# A nanobody against a bacterial BRO family protein

The surface covered by the nanobody on its target, a bacterial BRO family protein, was assembled from both ends of the target sequence. A loop and a helical segment near the beginning lay beside a helical stretch near the end, presenting glutamates among aromatic and aliphatic side chains.

Target sequence: REFWSARELQPLLGYTEWRKFCDAITRAKASGRNAGHEMSRHIVGAAKVVDLGSGAQRSVEDHHLSRLACYLIAMNGDPRKTEVAEAQTYFA

Starting nanobody: QVQLQESGGGLVQAGGSLRLSCAASERIVYFKSVGWFRQAPGREREFLAQIRILSGRAYYAESVKDRTTISRDNAKNTVYLEMNNLNADDTGIYFCAAKKATPSDDPNDYDYWGQGTQVTVSS

Predicted complex (target, then binder):
């Protein structure tokens, strides 16, 4: 089953702060529920291991996102930004 | 941690064509763009082409645009460079490079580089 990592998608959509990106994910959940989707299939809790540059590793919060979730999240972005506009088109 | 690997280099006759591949260790849908560069000995690294991964939109250096094509295959996780009508000036090491982050708007600021593949054009 195809999915996208929220941690990987965040910088592509121009979010520098994880918290603000999580706000966009929350709004995507609301939109999806209002449209009748079971969002637990579309936004799945996960963890991502990241390297700290010294060989050390840390586990951080992540989400595995369906194509629908990515589309709804992209709709919360600024379409004047090229990356956001491209994501909206790609995931539509 | 992102690794890029070029392939498809080697010896090519003048007037011939090349097709290079750039395979990525991560899904390329996470990249903003992938570009191709080349470097002849004693010269500066030269931009050839760039593709924006999600849209597929391509940009080319004026010097090569009439004989060069960049493309991507998201399913195979690979970006390609095709160049026709080769001549001796095309000899060099060809590199692919990828940009993932957006904090810098510099279009030539690439985050990851491959090791390069040698292309040698013979007469």
């Amino acid at each position: 089953r195809e999915f996208w990592s929220a941690r990987e998608l965040q910088p592509l959509l121009g979010y520098t702060e994880w918290r603000k990106f999580c706000d966009a994910i929350t709004r995507a959940k609301a939109s999806g529920r209002n449209a009748g989707h079971e969002m637990s299939r579309h936004i799945v809790g996960a963890a991502k291991v990241v390297d700290l540059g010294s060989g050390a590793q840390r586990s951080v919060e992540d989400h595995h996102l369906s194509r629908l979730a990515c589309y709804l999240i992209a709709m919360n972005g600024d379409p004047r930004k090229t990356e956001v506009a491209e994501a909206q088109t790609y995931f539509a | 941690q992102v690794q890029l690997q070029e392939s498809g280099g080697g010896l090519v006759q003048a007037g011939g064509s090349l097709r290079l591949s750039c395979a990525a260790s991560e899904r390329i849908v996470y990249f903003k763009s992938v570009g191709w560069f080349r470097q002849a000995p004693g010269r500066e690294r030269e931009f050839l082409a760039q593709i924006r991964i999600l849209s597929g939109r391509a940009y080319y250096a004026e010097s090569v645009k009439d004989r060069t094509t960049i493309s991507r295959d998201n399913a195979k996780n690979t970006v390609y460079l095709e160049m026709n009508n080769l001549n001796a000036d095309d000899t060099g090491i060809y590199f692919c490079a990828a940009k993932k982050a957006t904090p810098s708007d510099d279009p030539n600021d690439y985050d990851y580089w491959g090791q390069g593949t040698q292309v040698t054009v013979s007469s």

All structures and binding outcomes were computed predictions, and none was measured. Residues are numbered sequentially along each chain, without an antibody numbering scheme.

At the start, the binder's CDR1 loop reached both target segments, CDR2 lay against the later helix, and Lys100 of CDR3 formed a salt bridge with target Glu8. Each variant was made from, and compared with, the best design so far, called the working design.

## CDR3 and the contacts around binder Tyr30

Under Asp105→Lys, the interface was predicted to become far weaker. This CDR3 aspartate had no steady contact with the target, yet after the charge reversal the binder could not be placed with confidence. The contacts did not explain the loss.

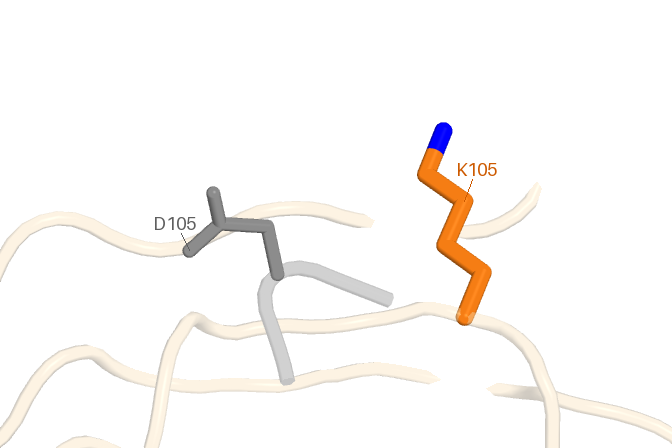
Asp105→Lys is overlaid on the earlier pose with no target residue near enough to draw; close-ups show old side chains in gray, new ones in orange and target residues in blue. In every panel, a dashed line is a polar contact in that particular model; only those that persist from model to model count as bonds in the text.

Checked in silico, Tyr30→Arg with Leu54→Trp looked like a downgrade. Binder Tyr30 had rested against target Trp4 and Glu8 and hydrogen-bonded to the backbone of Ser5, while binder Leu54 had covered target Glu86, Ala87 and Tyr90. No reliable pose emerged, and neither mutation could be blamed alone.

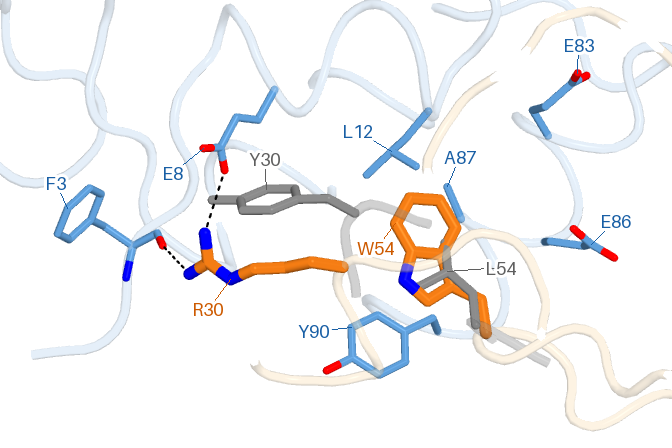
Tyr30→Arg and Leu54→Trp are shown with target Phe3, Glu8, Leu12, Glu83, Glu86, Ala87 and Tyr90.

For the binder carrying Pro103→Val, modeled association was strongly disfavored. The proline had made no lasting target contact, and the variant's placement was uncertain. Proline restricts the backbone, so it may have helped to shape CDR3.

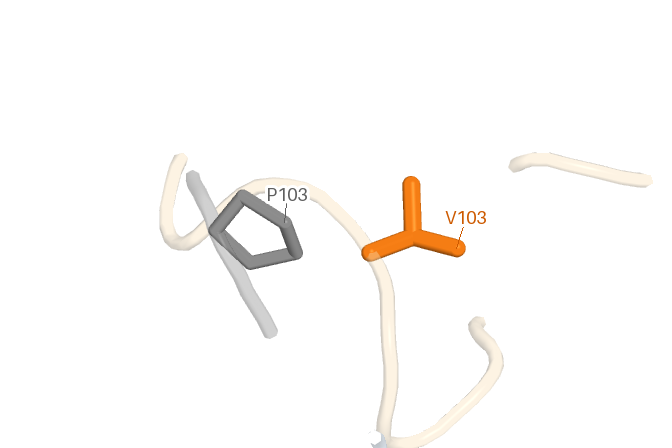
Pro103→Val is overlaid on the earlier pose, with no target residue within drawing distance.

The predicted effect of Tyr30→Lys was a large reduction in target engagement. A positive charge might have seemed suited to target Glu8, but no dependable binding mode was found. Lysine probably could not replace the broad ring that had lain against target Trp4 and Glu8.

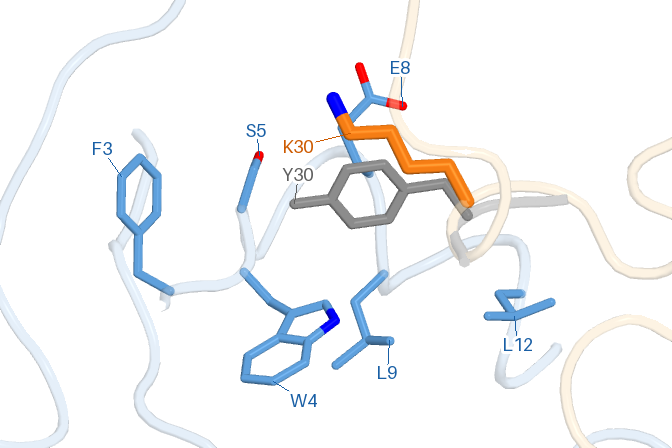
Tyr30→Lys is overlaid on the earlier pose beside target Phe3, Trp4, Ser5, Glu8, Leu9 and Leu12.

Tyr30→Asp with Lys32→Gly amounted to a large loss for computed binding, and left the pose unresolved. Aspartate put a negative charge where the ring had met target Glu8, and glycine removed the side chain that had formed a salt bridge with target Glu83. Either could have been costly. The starting nanobody remained the working design.

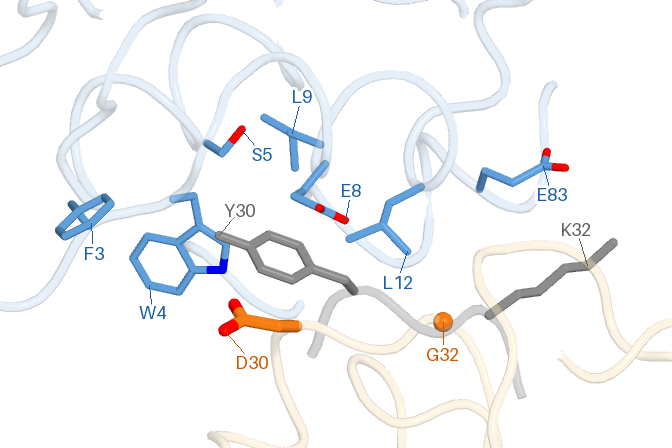
Tyr30→Asp and Lys32→Gly are shown with target residues including Trp4, Ser5, Glu8 and Glu83.

## Across the two target segments

With Lys32→Arg and Thr102→Ser, the interface was predicted to become stronger, and both mutations entered the working design. Binder Arg32 kept the packing and salt bridge that lysine had made with target Glu83, while position 102 had no steady target contact before or after. Arginine's broad guanidinium group may have paired better with the carboxylate, but its contribution was not isolated.

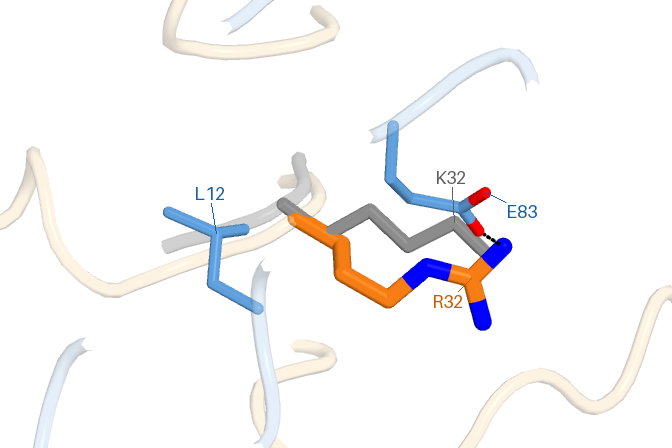
Lys32→Arg is shown with target Leu12 and Glu83.

In silico, Leu54→Ser looked like a severe downgrade. In the working design, this leucine lay against target Leu12, Glu86, Ala87 and Tyr90; with serine, the binder had no convincing placement. A small polar side chain probably left this largely nonpolar patch poorly covered.

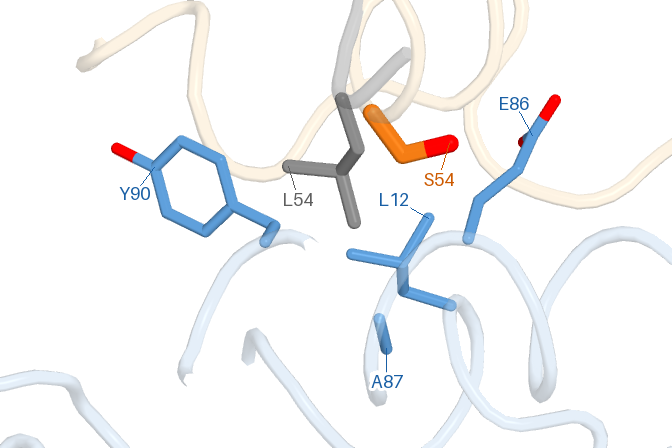
Leu54→Ser is overlaid on the earlier pose beside target Leu12, Glu86, Ala87 and Tyr90.

For the binder carrying Tyr30→Val and Pro103→Arg, predicted association was far less favorable than for the working design. The variant gave up both the ring beside target Trp4 and the CDR3 proline, and its uncertain geometry offered no way to divide the cost.

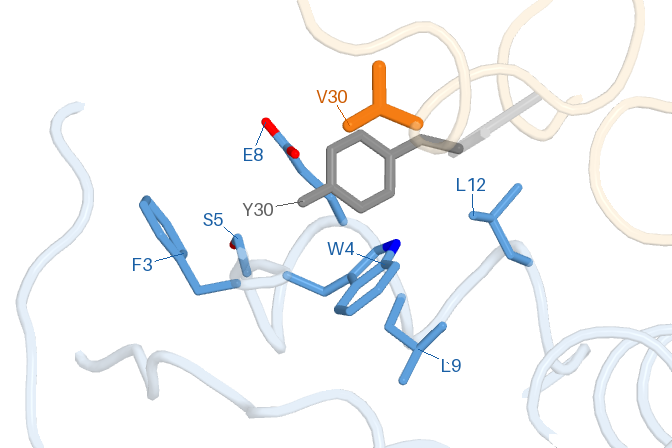
Tyr30→Val, from the double mutant, is shown with target Phe3, Trp4, Ser5, Glu8, Leu9 and Leu12.

Tyr30→Val alone sharply reduced modeled engagement, again without a trustworthy pose. The mutation was therefore damaging even with binder Pro103 intact. Hydrophobicity was apparently insufficient here, as the short, branched valine lacked tyrosine's reach and flat face.

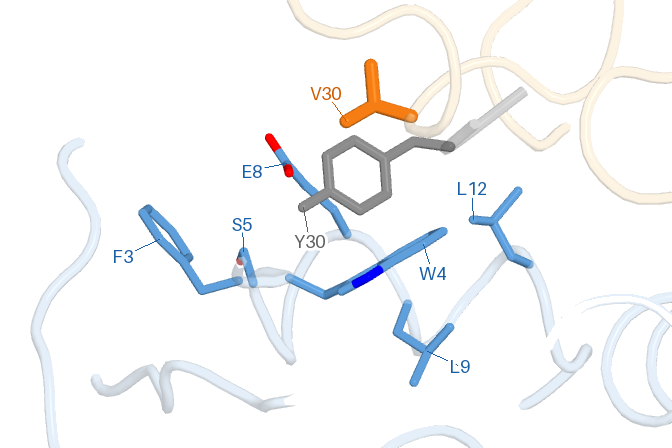
The single mutation Tyr30→Val is shown with target Phe3, Trp4, Ser5, Glu8, Leu9 and Leu12.

## The rings of target Trp4 and Tyr90

Val29→Asp was a large gain for predicted binding and was carried forward. The binder's valine had leaned on target Tyr90 only. Aspartate lay against both Trp4 and Tyr90 and hydrogen-bonded to each, and binder framework residue Asn74 gained a hydrogen bond to Tyr90.

Tryptophan's indole NH and tyrosine's hydroxyl can both donate to a carboxylate, which probably let one side chain tie the two target segments together despite the acidic surroundings. The gain came even though binder Arg27 lost its hydrogen bond to the backbone of target Phe3, and binder Arg32 lost its packing and salt bridge with target Glu83.

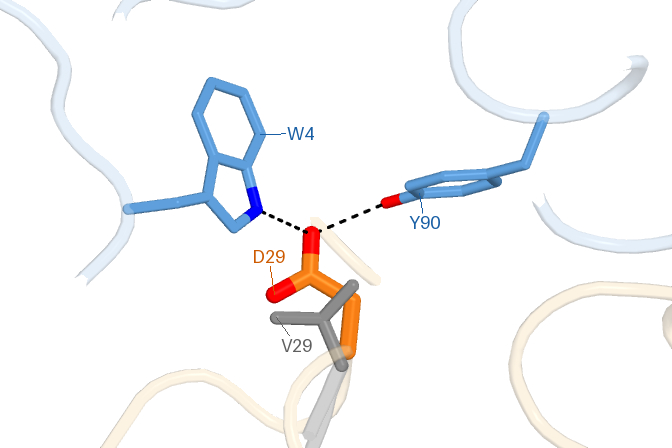
Val29→Asp is shown with target Trp4 and Tyr90.

## CDR2 and the helix around target Glu86

Under Leu54→Phe and Ser55→Asn, the interface was predicted to weaken. Phenylalanine still covered target Glu86, Ala87 and Tyr90 but lost Leu12. Asparagine only grazed target Glu86, which serine had both packed against and hydrogen-bonded. The rigid ring, the missing bond or both may have been responsible.

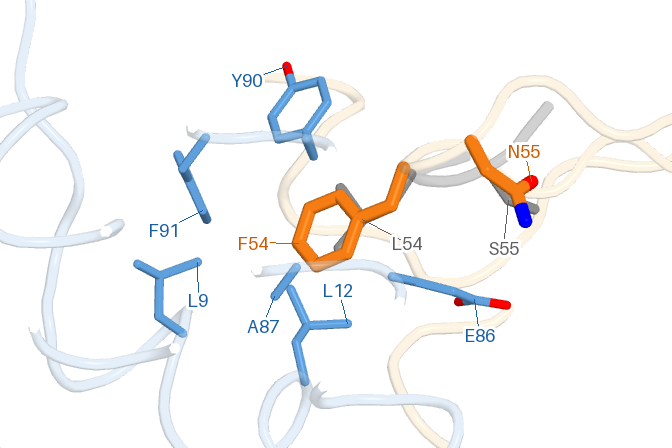
Leu54→Phe and Ser55→Asn are shown with target Leu9, Leu12, Glu86, Ala87, Tyr90 and Phe91.

When modeled, Arg52→Leu looked like a major downgrade. The arginine's salt bridge with target Glu86 gave way to a glancing contact. Binder Ser55 also lost its hydrogen bond to Glu86, and binder Ala101 lost its contact with target Pro11. Binder Arg32 picked up a salt bridge to Glu86 and packing against target Glu83, but these apparently did not compensate.

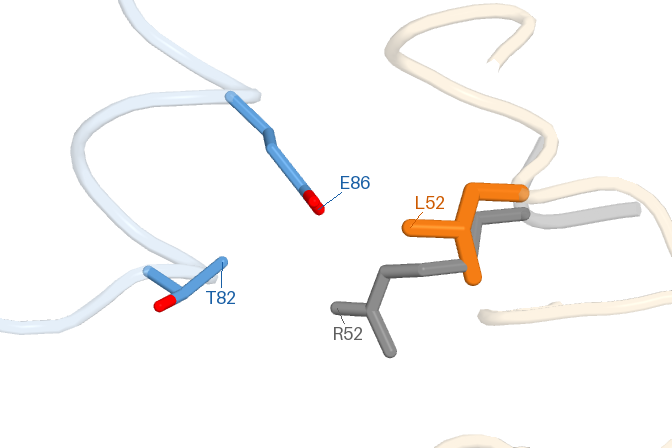
Arg52→Leu is shown with target Thr82 and Glu86.

For the binder carrying Arg52→Tyr, computed association was strongly disfavored. Tyrosine scarcely met target Glu86, suggesting that bulk and a hydroxyl were no substitute for a positive charge. Elsewhere, binder Arg27 exchanged its salt bridge with target Glu2 for a hydrogen bond to the Phe3 backbone.

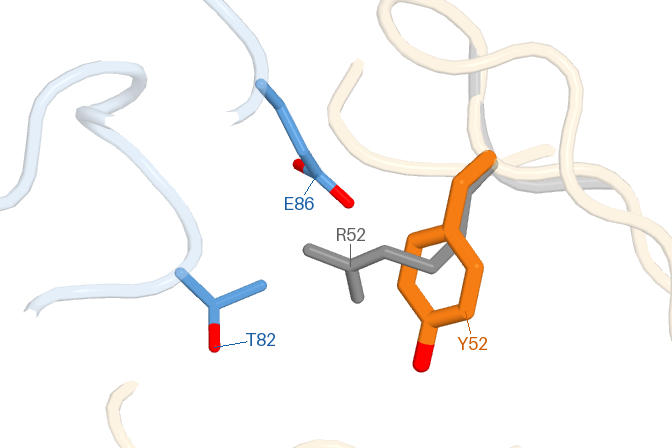
Arg52→Tyr is shown with target Thr82 and Glu86.

The effect of Ser55→Met was a steep fall in predicted engagement. Serine had offered target Glu86 a hydrogen bond at close range, which the longer, nonpolar methionine could not supply. Crowding was also possible, although the complex was too uncertain to show it.

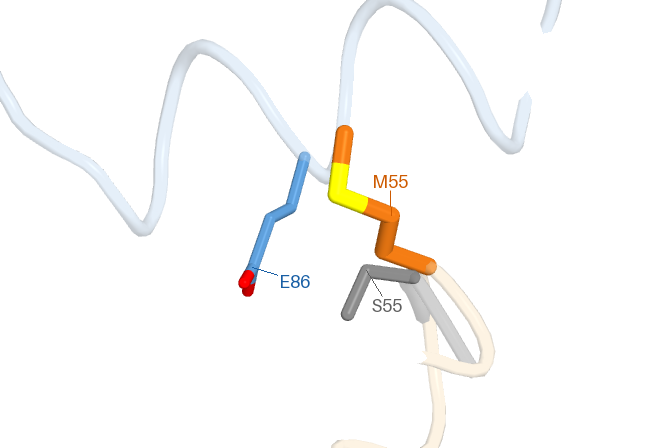
Ser55→Met is shown with target Glu86.

Leu54→Met counted as a gain for modeled binding and joined the working design. Methionine kept the contacts with target Glu86, Ala87 and Tyr90, gave up Leu12 and reached Phe91. Its flexible, unbranched chain probably followed the helix surface more closely, and sulfur often sits favorably against aromatic rings.

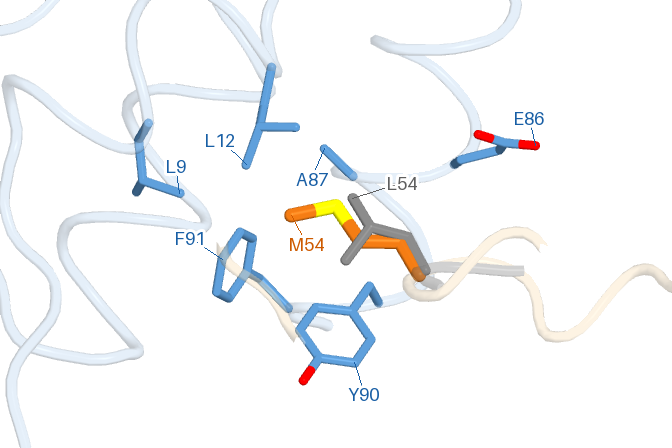
Leu54→Met is shown with target Leu9, Leu12, Glu86, Ala87, Tyr90 and Phe91.

Under Arg52→Tyr and Ala101→Met, the interface was predicted to become far weaker, and the pair was not kept. Binder position 52 lost its packing and salt bridge with target Glu86, and Met101 merely brushed target Pro11, where alanine had nestled. Binder Met54 also lost contact with Glu86. New bonds from binder Arg32 to Glu86 and from binder Arg27 to the target's Phe3 backbone did not rescue the variant. Because Arg52→Tyr had already been damaging alone, the effect of Ala101→Met remained unclear.

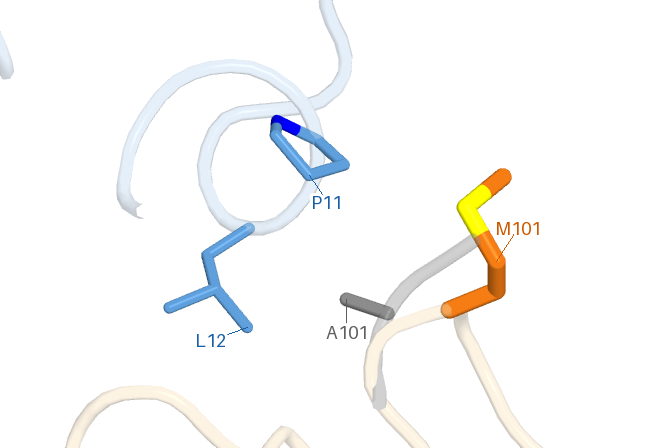
Ala101→Met is shown with target Pro11 and Leu12.

## The interface as a whole

The best design combined Val29→Asp, Lys32→Arg, Leu54→Met and Thr102→Ser. It was predicted to bind far better than the starting nanobody, and its interface was modeled with confidence.

Final nanobody: QVQLQESGGGLVQAGGSLRLSCAASERIDYFRSVGWFRQAPGREREFLAQIRIMSGRAYYAESVKDRTTISRDNAKNTVYLEMNNLNADDTGIYFCAAKKASPSDDPNDYDYWGQGTQVTVSS

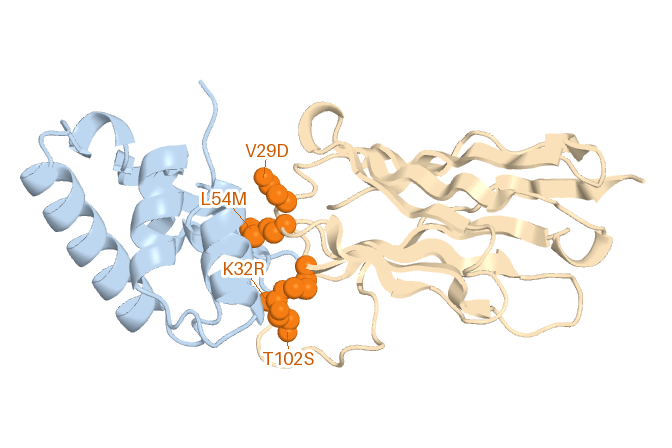
The final complex shows the target in pale blue and the binder in pale orange, with side chains that differ from the start as orange spheres.

In CDR1, the predictions favored a carboxylate at position 29, bridging target Trp4 and Tyr90, and tyrosine at position 30, against target Trp4 and Glu8. In CDR2, they favored arginine at 52 and a small hydrogen-bond donor at 55, both directed at target Glu86, with a flexible nonpolar chain at 54 extending to target Phe91.

Around this core, binder Arg27 and Lys100 paired with target Glu2 and Glu8, although neither was varied. Binder Arg32, favored jointly with Ser102, ended up against target Leu12 and Glu83 with a hydrogen bond to the Pro11 backbone.

The predictions argued against replacing binder Tyr30, removing the charge at 52, placing a small polar residue at 54 or enlarging 55. They also disfavored valine for Pro103 and lysine for Asp105, even though neither of these CDR3 positions made steady contact with the target.